The surface this nanobody covers on its target, a P-II family nitrogen regulator from Eubacteriales, is made of helices and the strand and loops beside them. It mixes aromatic and aliphatic side chains with charged ones.

Target sequence: MELSRIEIITNNSKIEALKNAMGKYGITGMTVSQVLGCGVQFGTQEYEVEQKKEPTLLPKDLVMLVLPTKDVPAFLKFVQEELYTGHIGDGKIFVSAVTNAIRVRTGEDGLDALCQN

Starting nanobody: QVQLQESGGGLVQAGGSLRLSCAASGRTSSIHAMGWFRQAPGKEREFVATILLKIDFTYYTDSVKGRFTISRDNAKNTVYLQMNSLKPDDTAVYYCAASTRKTPFISLEREYDYWGQGTQVTVSS

Numbering runs sequentially along each chain, not by an antibody scheme. At the start, the binder's CDR2 lies over target Lys24, Tyr25 and the helix carrying Ala74, Lys77 and Phe78, while CDR3 reaches target Pro68, Asp71, Leu111 and Asp112. All structures and binding effects described here come from computation rather than experiment.

## Candidate 1: position 108

Methionine in place of the binder's Leu108, in CDR3, is predicted to be neutral. Like leucine, it rests against target Met1, Pro68 and Lys70, though it no longer reaches Asp71. A flexible hydrophobic side chain of similar size seems to serve equally well. The starting design remains the running best.

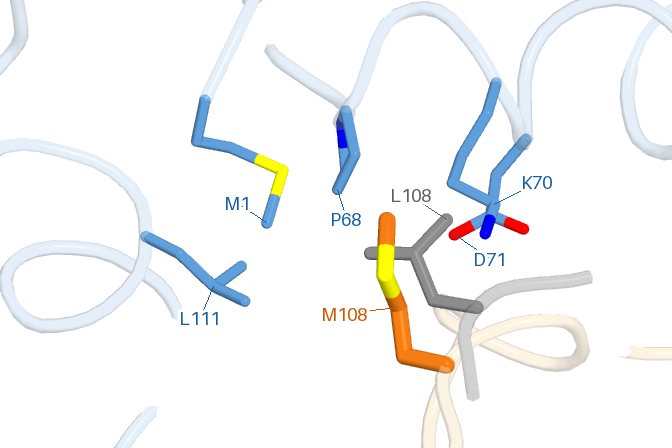
Methionine (orange) in place of Leu108 (gray), with target Met1, Pro68, Lys70, Asp71 and Leu111 in blue. The close-ups each come from a single predicted structure, whose polar contacts are dashed; the text follows the consensus of the predictions, so the two can differ.

## Candidate 2: positions 52 and 54

Isoleucine in place of Leu52 and glutamate in place of Lys54, both in the binder's CDR2, are together expected to enhance affinity. Isoleucine keeps leucine's contact with target Tyr25. Lys54 only grazed target Gly23 and Lys24, whereas glutamate settles against Lys24. Exchanging a positive charge for a negative one beside a lysine plausibly helps, although no salt bridge appears and neither mutation is tested alone. Both enter the running best.

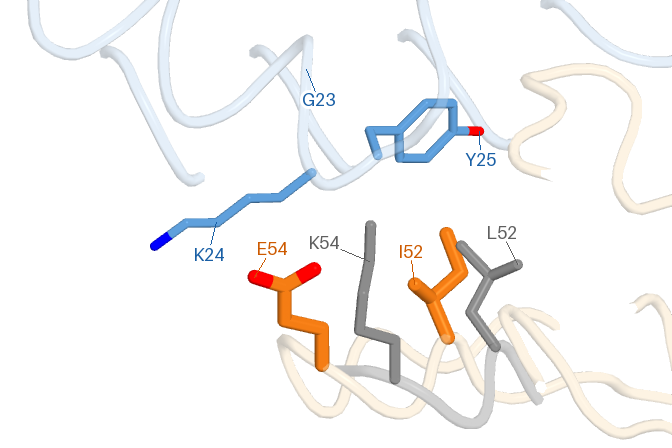
Isoleucine in place of Leu52 and glutamate in place of Lys54, with target Gly23, Lys24 and Tyr25.

## Candidate 3: position 55

Tryptophan in place of the binder's Ile55, in CDR2, is computed to be strongly unfavorable. Isoleucine nestles among target Lys24, Tyr25 and Phe78; with tryptophan, the nanobody cannot be placed reliably. The indole may be too large for this site. Ile55 stays.

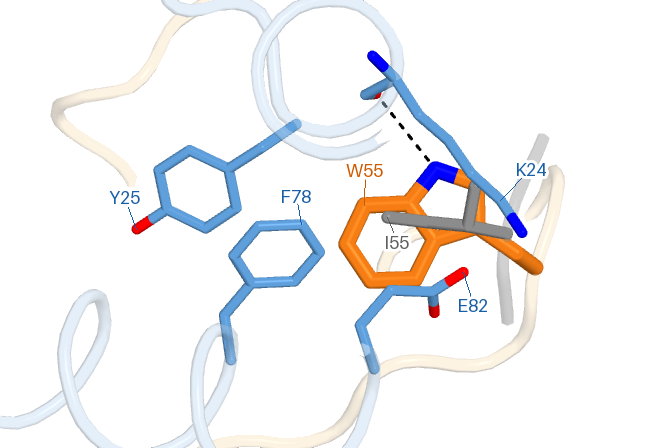
Tryptophan in place of Ile55, with target Lys24, Tyr25, Phe78 and Glu82.

## Candidate 4: position 59

With valine in place of Tyr59 in the binder's CDR2, the predicted effect is neutral. Tyrosine covers target Pro73 and Ala74, while valine reaches only Ala74, and the backbone hydrogen bond between binder Thr58 and target Lys77 disappears. These contacts apparently contribute little. The running best keeps tyrosine.

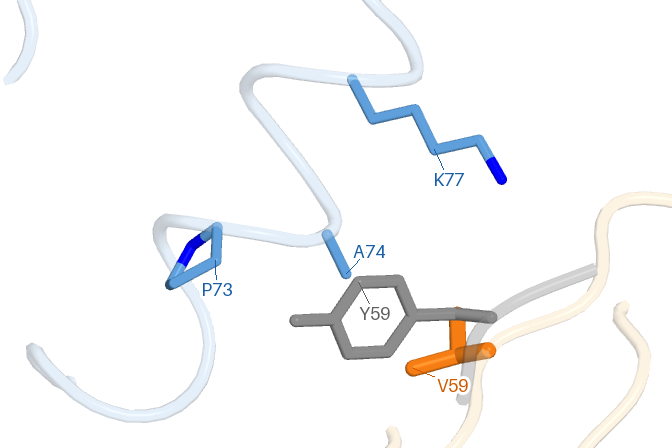
Valine in place of Tyr59, with target Pro73, Ala74 and Lys77.

## Candidate 5: position 107

Threonine in place of the binder's Ser107, in CDR3, is predicted to be beneficial. It preserves serine's backbone and side-chain hydrogen bonding to target Asp71 and also packs against that residue. Neighboring binder Ile106 regains a backbone hydrogen bond to Asp71, as in the starting design. The added methyl group may fill space and steady the loop while the hydroxyl keeps its partner. Thr107 joins the running best.

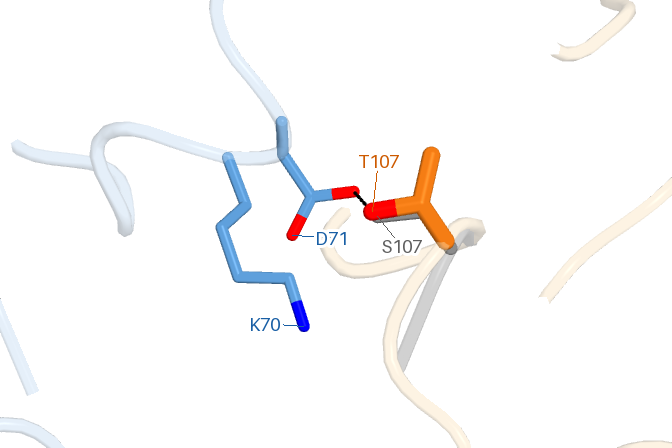
Threonine in place of Ser107, with target Lys70 and Asp71.

## Candidate 6: position 57

Leucine in place of Phe57, in the binder's CDR2, is expected to reduce affinity. Phenylalanine spans target Tyr25, Lys77 and Phe78. Leucine keeps the aromatic partners but misses Lys77, and binder Ile106 loses touch with Tyr25. Hydrophobicity alone seems insufficient without the reach and flat face of the ring, so Phe57 is retained.

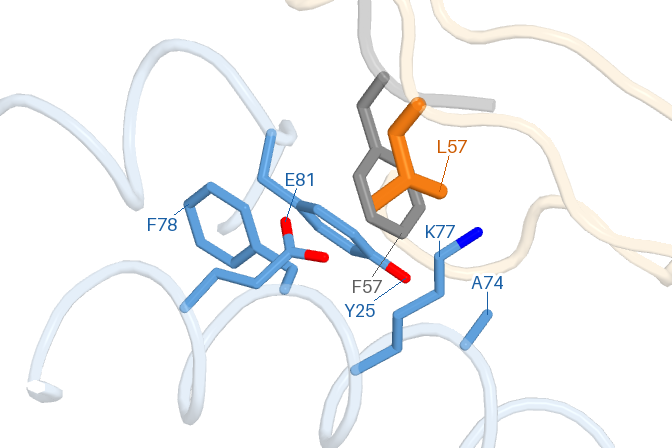
Leucine in place of Phe57, with target Tyr25, Ala74, Lys77, Phe78 and Glu81.

## Candidate 7: position 106

Placing tyrosine in place of the binder's Ile106, in CDR3, is computed to be unfavorable. Tyrosine still meets target Tyr25 and Asp71 and adds a hydrogen bond to the Tyr25 backbone, but it gives up Ala74. Binder His32, in CDR1, loses its own hydrogen bond to that backbone, and binder Ile55 parts from Tyr25. The larger ring appears to displace existing interactions, and the mutation is dropped.

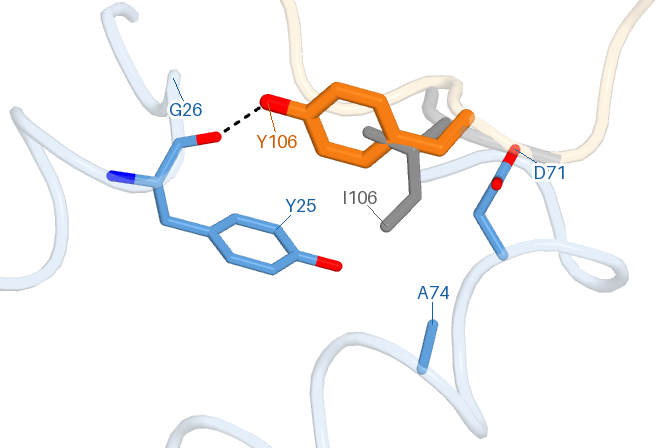
Tyrosine in place of Ile106, with target Tyr25, Gly26, Asp71 and Ala74.

## Candidate 8: position 52

Valine in place of the binder's Ile52 is expected to leave affinity about the same. Isoleucine leans on target Tyr25, whereas the shorter valine only brushes Lys24 and Tyr25. Close packing from this CDR2 position therefore seems dispensable. The running best is unchanged.

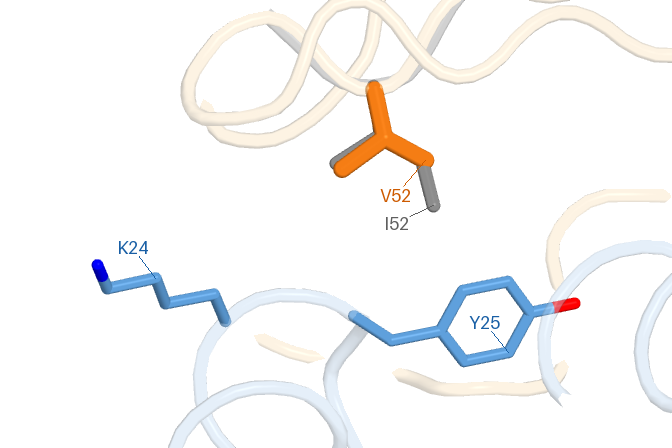
Valine in place of Ile52, with target Lys24 and Tyr25.

## Candidate 9: position 108

Tyrosine in place of the binder's Leu108 is predicted to be deleterious. It retains target Met1, Lys70 and Leu111 but loses Pro68, which both leucine and methionine reach. Binder Ile106 and Thr107 lose their backbone hydrogen bonds to target Asp71, and binder Lys102 loses its bond to the Gly23 backbone. The rigid ring probably shifts CDR3 out of position. Leu108 stays.

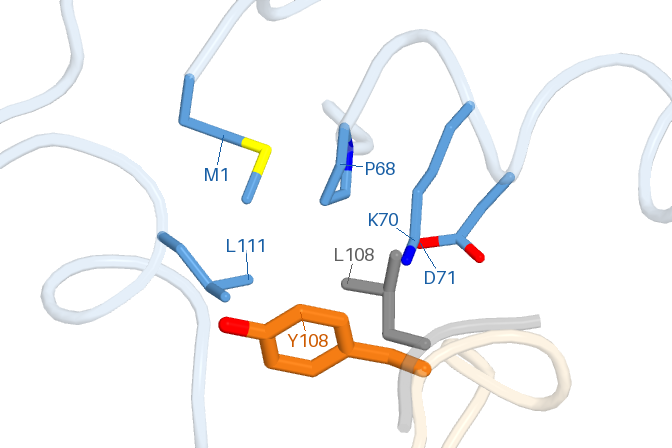
Tyrosine in place of Leu108, with target Met1, Pro68, Lys70, Asp71 and Leu111.

## Candidate 10: positions 54 and 110

Tyrosine in place of the binder's Glu54, combined with glutamate in place of its Arg110, is expected to reduce affinity sharply. Tyr54 still lies against target Lys24, though without a complementary charge. In CDR3, arginine packs against target Leu111 and forms a salt bridge with Asp112, while glutamate makes no lasting contact. Charge reversal beside Asp112 is a plausible cause, but its share cannot be separated from that of Tyr54. Neither is kept.

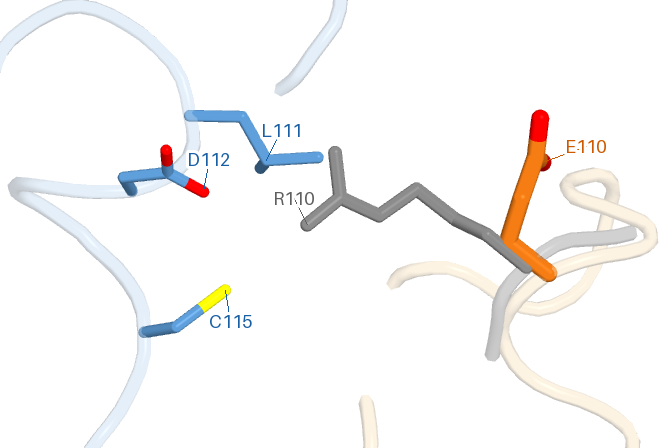
Glutamate in place of Arg110, with target Leu111, Asp112 and Cys115.

## Candidate 11: position 101

The computed effect of lysine in place of Arg101, in the binder's CDR3, is neutral. Arginine only skims target Gln116, and lysine finds no consistent partner. A mutation that preserves charge at the fringe of the interface has little to disturb. Arg101 remains.

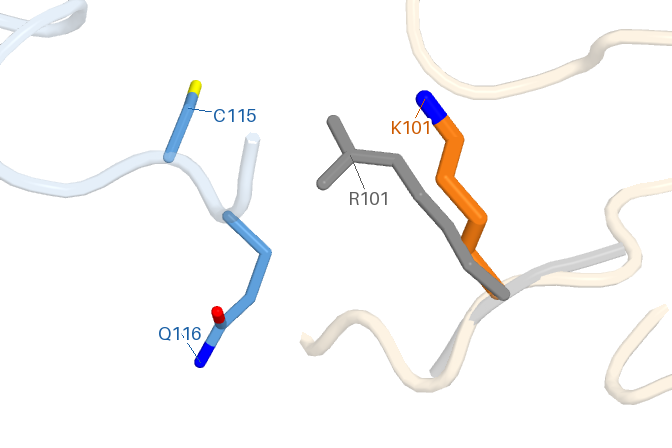
Lysine in place of Arg101, with target Cys115 and Gln116.

## Candidate 12: positions 54 and 57

Tyrosine in place of Glu54 and asparagine in place of Phe57 make a binder predicted to have much lower affinity. No dependable bound arrangement emerges to compare with glutamate's contact with target Lys24 or phenylalanine's with Tyr25, Lys77 and Phe78. A small polar amide seems ill suited to that aromatic patch, though Tyr54 may also contribute. Both mutations are set aside.

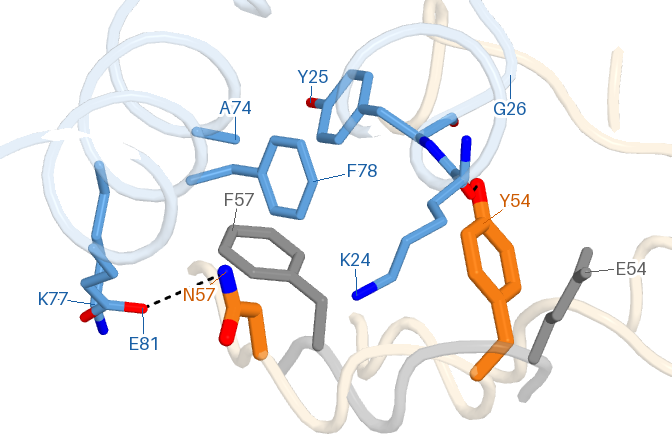
Asparagine in place of Phe57 and tyrosine in place of Glu54, with target Lys24, Tyr25, Lys77 and Phe78 among the residues shown.

## Candidate 13: position 52

Tyrosine in place of the binder's Ile52 is computed to be highly unfavorable. It keeps the packing on target Tyr25 and adds a hydrogen bond to its backbone. However, binder His32 loses its bond there, Ile55 leaves Tyr25, and Glu54 leaves target Lys24. Since leucine, isoleucine and valine are all accommodated, excess bulk is the likely problem. Ile52 stays.

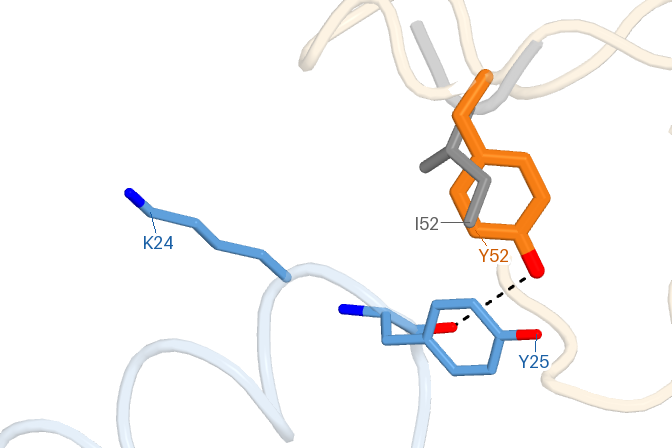
Tyrosine in place of Ile52, with target Lys24 and Tyr25.

## Candidate 14: positions 54 and 59

Histidine in place of the binder's Glu54, with leucine in place of its Tyr59, is predicted to be strongly deleterious. Histidine stays against target Lys24 but lacks the negative charge. Leucine keeps target Ala74 and loses Pro73, and binder Thr58 loses its bond to Lys77. Valine at position 59 made those same sacrifices with little effect, so suspicion falls on His54 or on changes in CDR3, where Ile106 loses its packing on target Tyr25 and its backbone bond to Asp71. The cause remains unresolved, and neither mutation is carried forward.

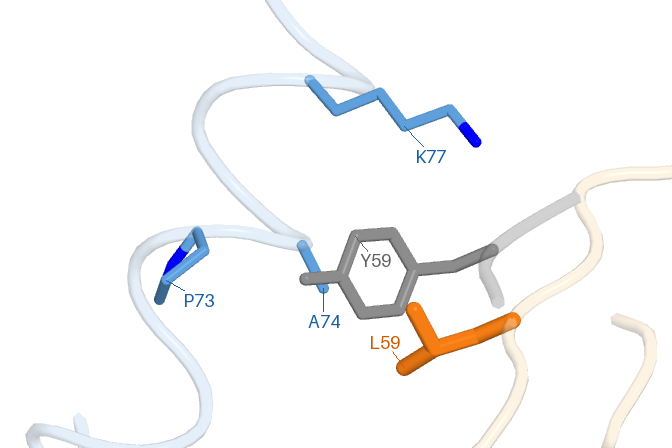
Leucine in place of Tyr59, with target Pro73, Ala74 and Lys77.

## Candidate 15: positions 55 and 104

A large drop in affinity is expected from glutamine in place of the binder's Ile55 together with arginine in place of its Pro104. Glutamine keeps target Lys24 and Phe78 but loses Tyr25. Proline, in CDR3, sits against target Tyr25, Gly26, Ile27 and Leu67; arginine instead reaches Cys115 and Gln116 and hydrogen-bonds to the Leu114 backbone. Binder Phe57 also leaves Tyr25. New contacts elsewhere seem not to repay the lost packing around Tyr25, though either mutation could be responsible. The running best stands.

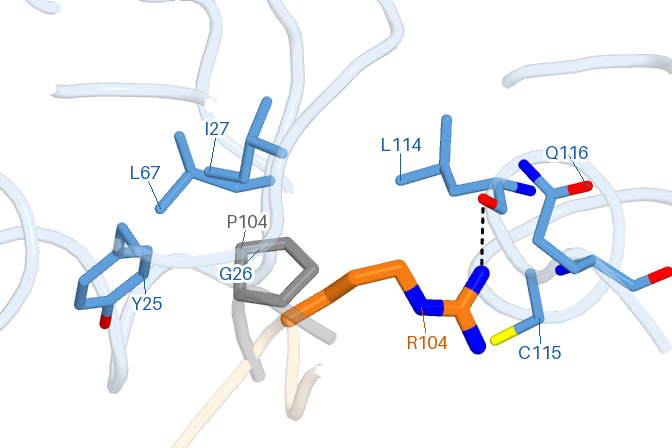
Arginine in place of Pro104, with target Tyr25, Gly26, Ile27, Leu67, Leu114, Cys115 and Gln116.

## Candidate 16: position 57

Aspartate in place of the binder's Phe57 is computed to be very unfavorable, and no trustworthy pose is found. It removes the ring that spans target Tyr25, Lys77 and Phe78 and would put a charge against a largely nonpolar patch, for which nearby Lys77 apparently cannot compensate. Phe57 is kept.

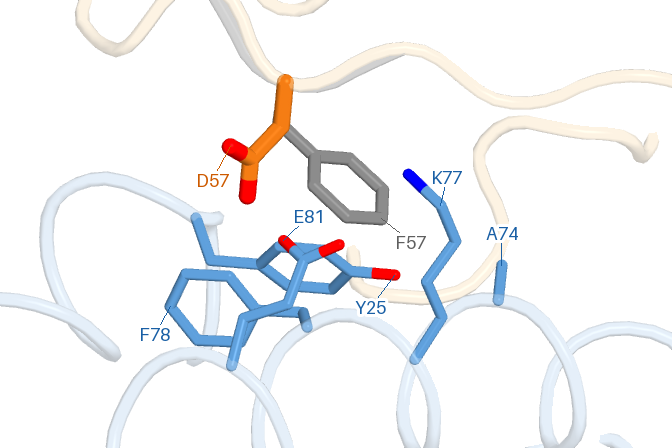
Aspartate in place of Phe57, laid onto the earlier design's pose, with target Tyr25, Ala74, Lys77, Phe78 and Glu81.

## What the target wants

The best design overall is candidate 5, carrying Ile52, Glu54 and Thr107. Its modelled interface is confident, and it is predicted to bind far better than the starting nanobody.

Final sequence: QVQLQESGGGLVQAGGSLRLSCAASGRTSSIHAMGWFRQAPGKEREFVATIILEIDFTYYTDSVKGRFTISRDNAKNTVYLQMNSLKPDDTAVYYCAASTRKTPFITLEREYDYWGQGTQVTVSS

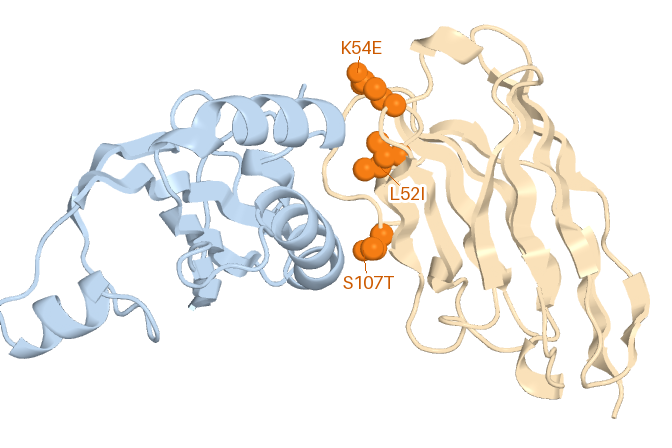
The final complex, with the target in pale blue, the binder in pale orange and side chains that differ from the start as orange spheres.

Around target Tyr25 and Phe78, the predictions favor close-fitting nonpolar side chains on the binder: phenylalanine at 57, isoleucine at 55 and 106, and a modest aliphatic residue at 52. Near target Asp71, they favor threonine at 107 with the loop's backbone hydrogen bonds intact, and leucine or methionine at 108. Binder Phe105, against target Leu67, Pro68 and Leu111, is also part of the interface but is never varied.

The predictions also support keeping binder Glu54 beside target Lys24, Arg110 beside Asp112 and Pro104 against Tyr25, although these are only ever changed in pairs of mutations. Valine at 59 and lysine at 101 are tolerated without predicted gain.

They disfavor large aromatics at binder positions 52, 55, 106 and 108, and smaller or charged replacements for Phe57. An added hydrogen bond is no predicted advantage here when the side chain making it dislodges its neighbors.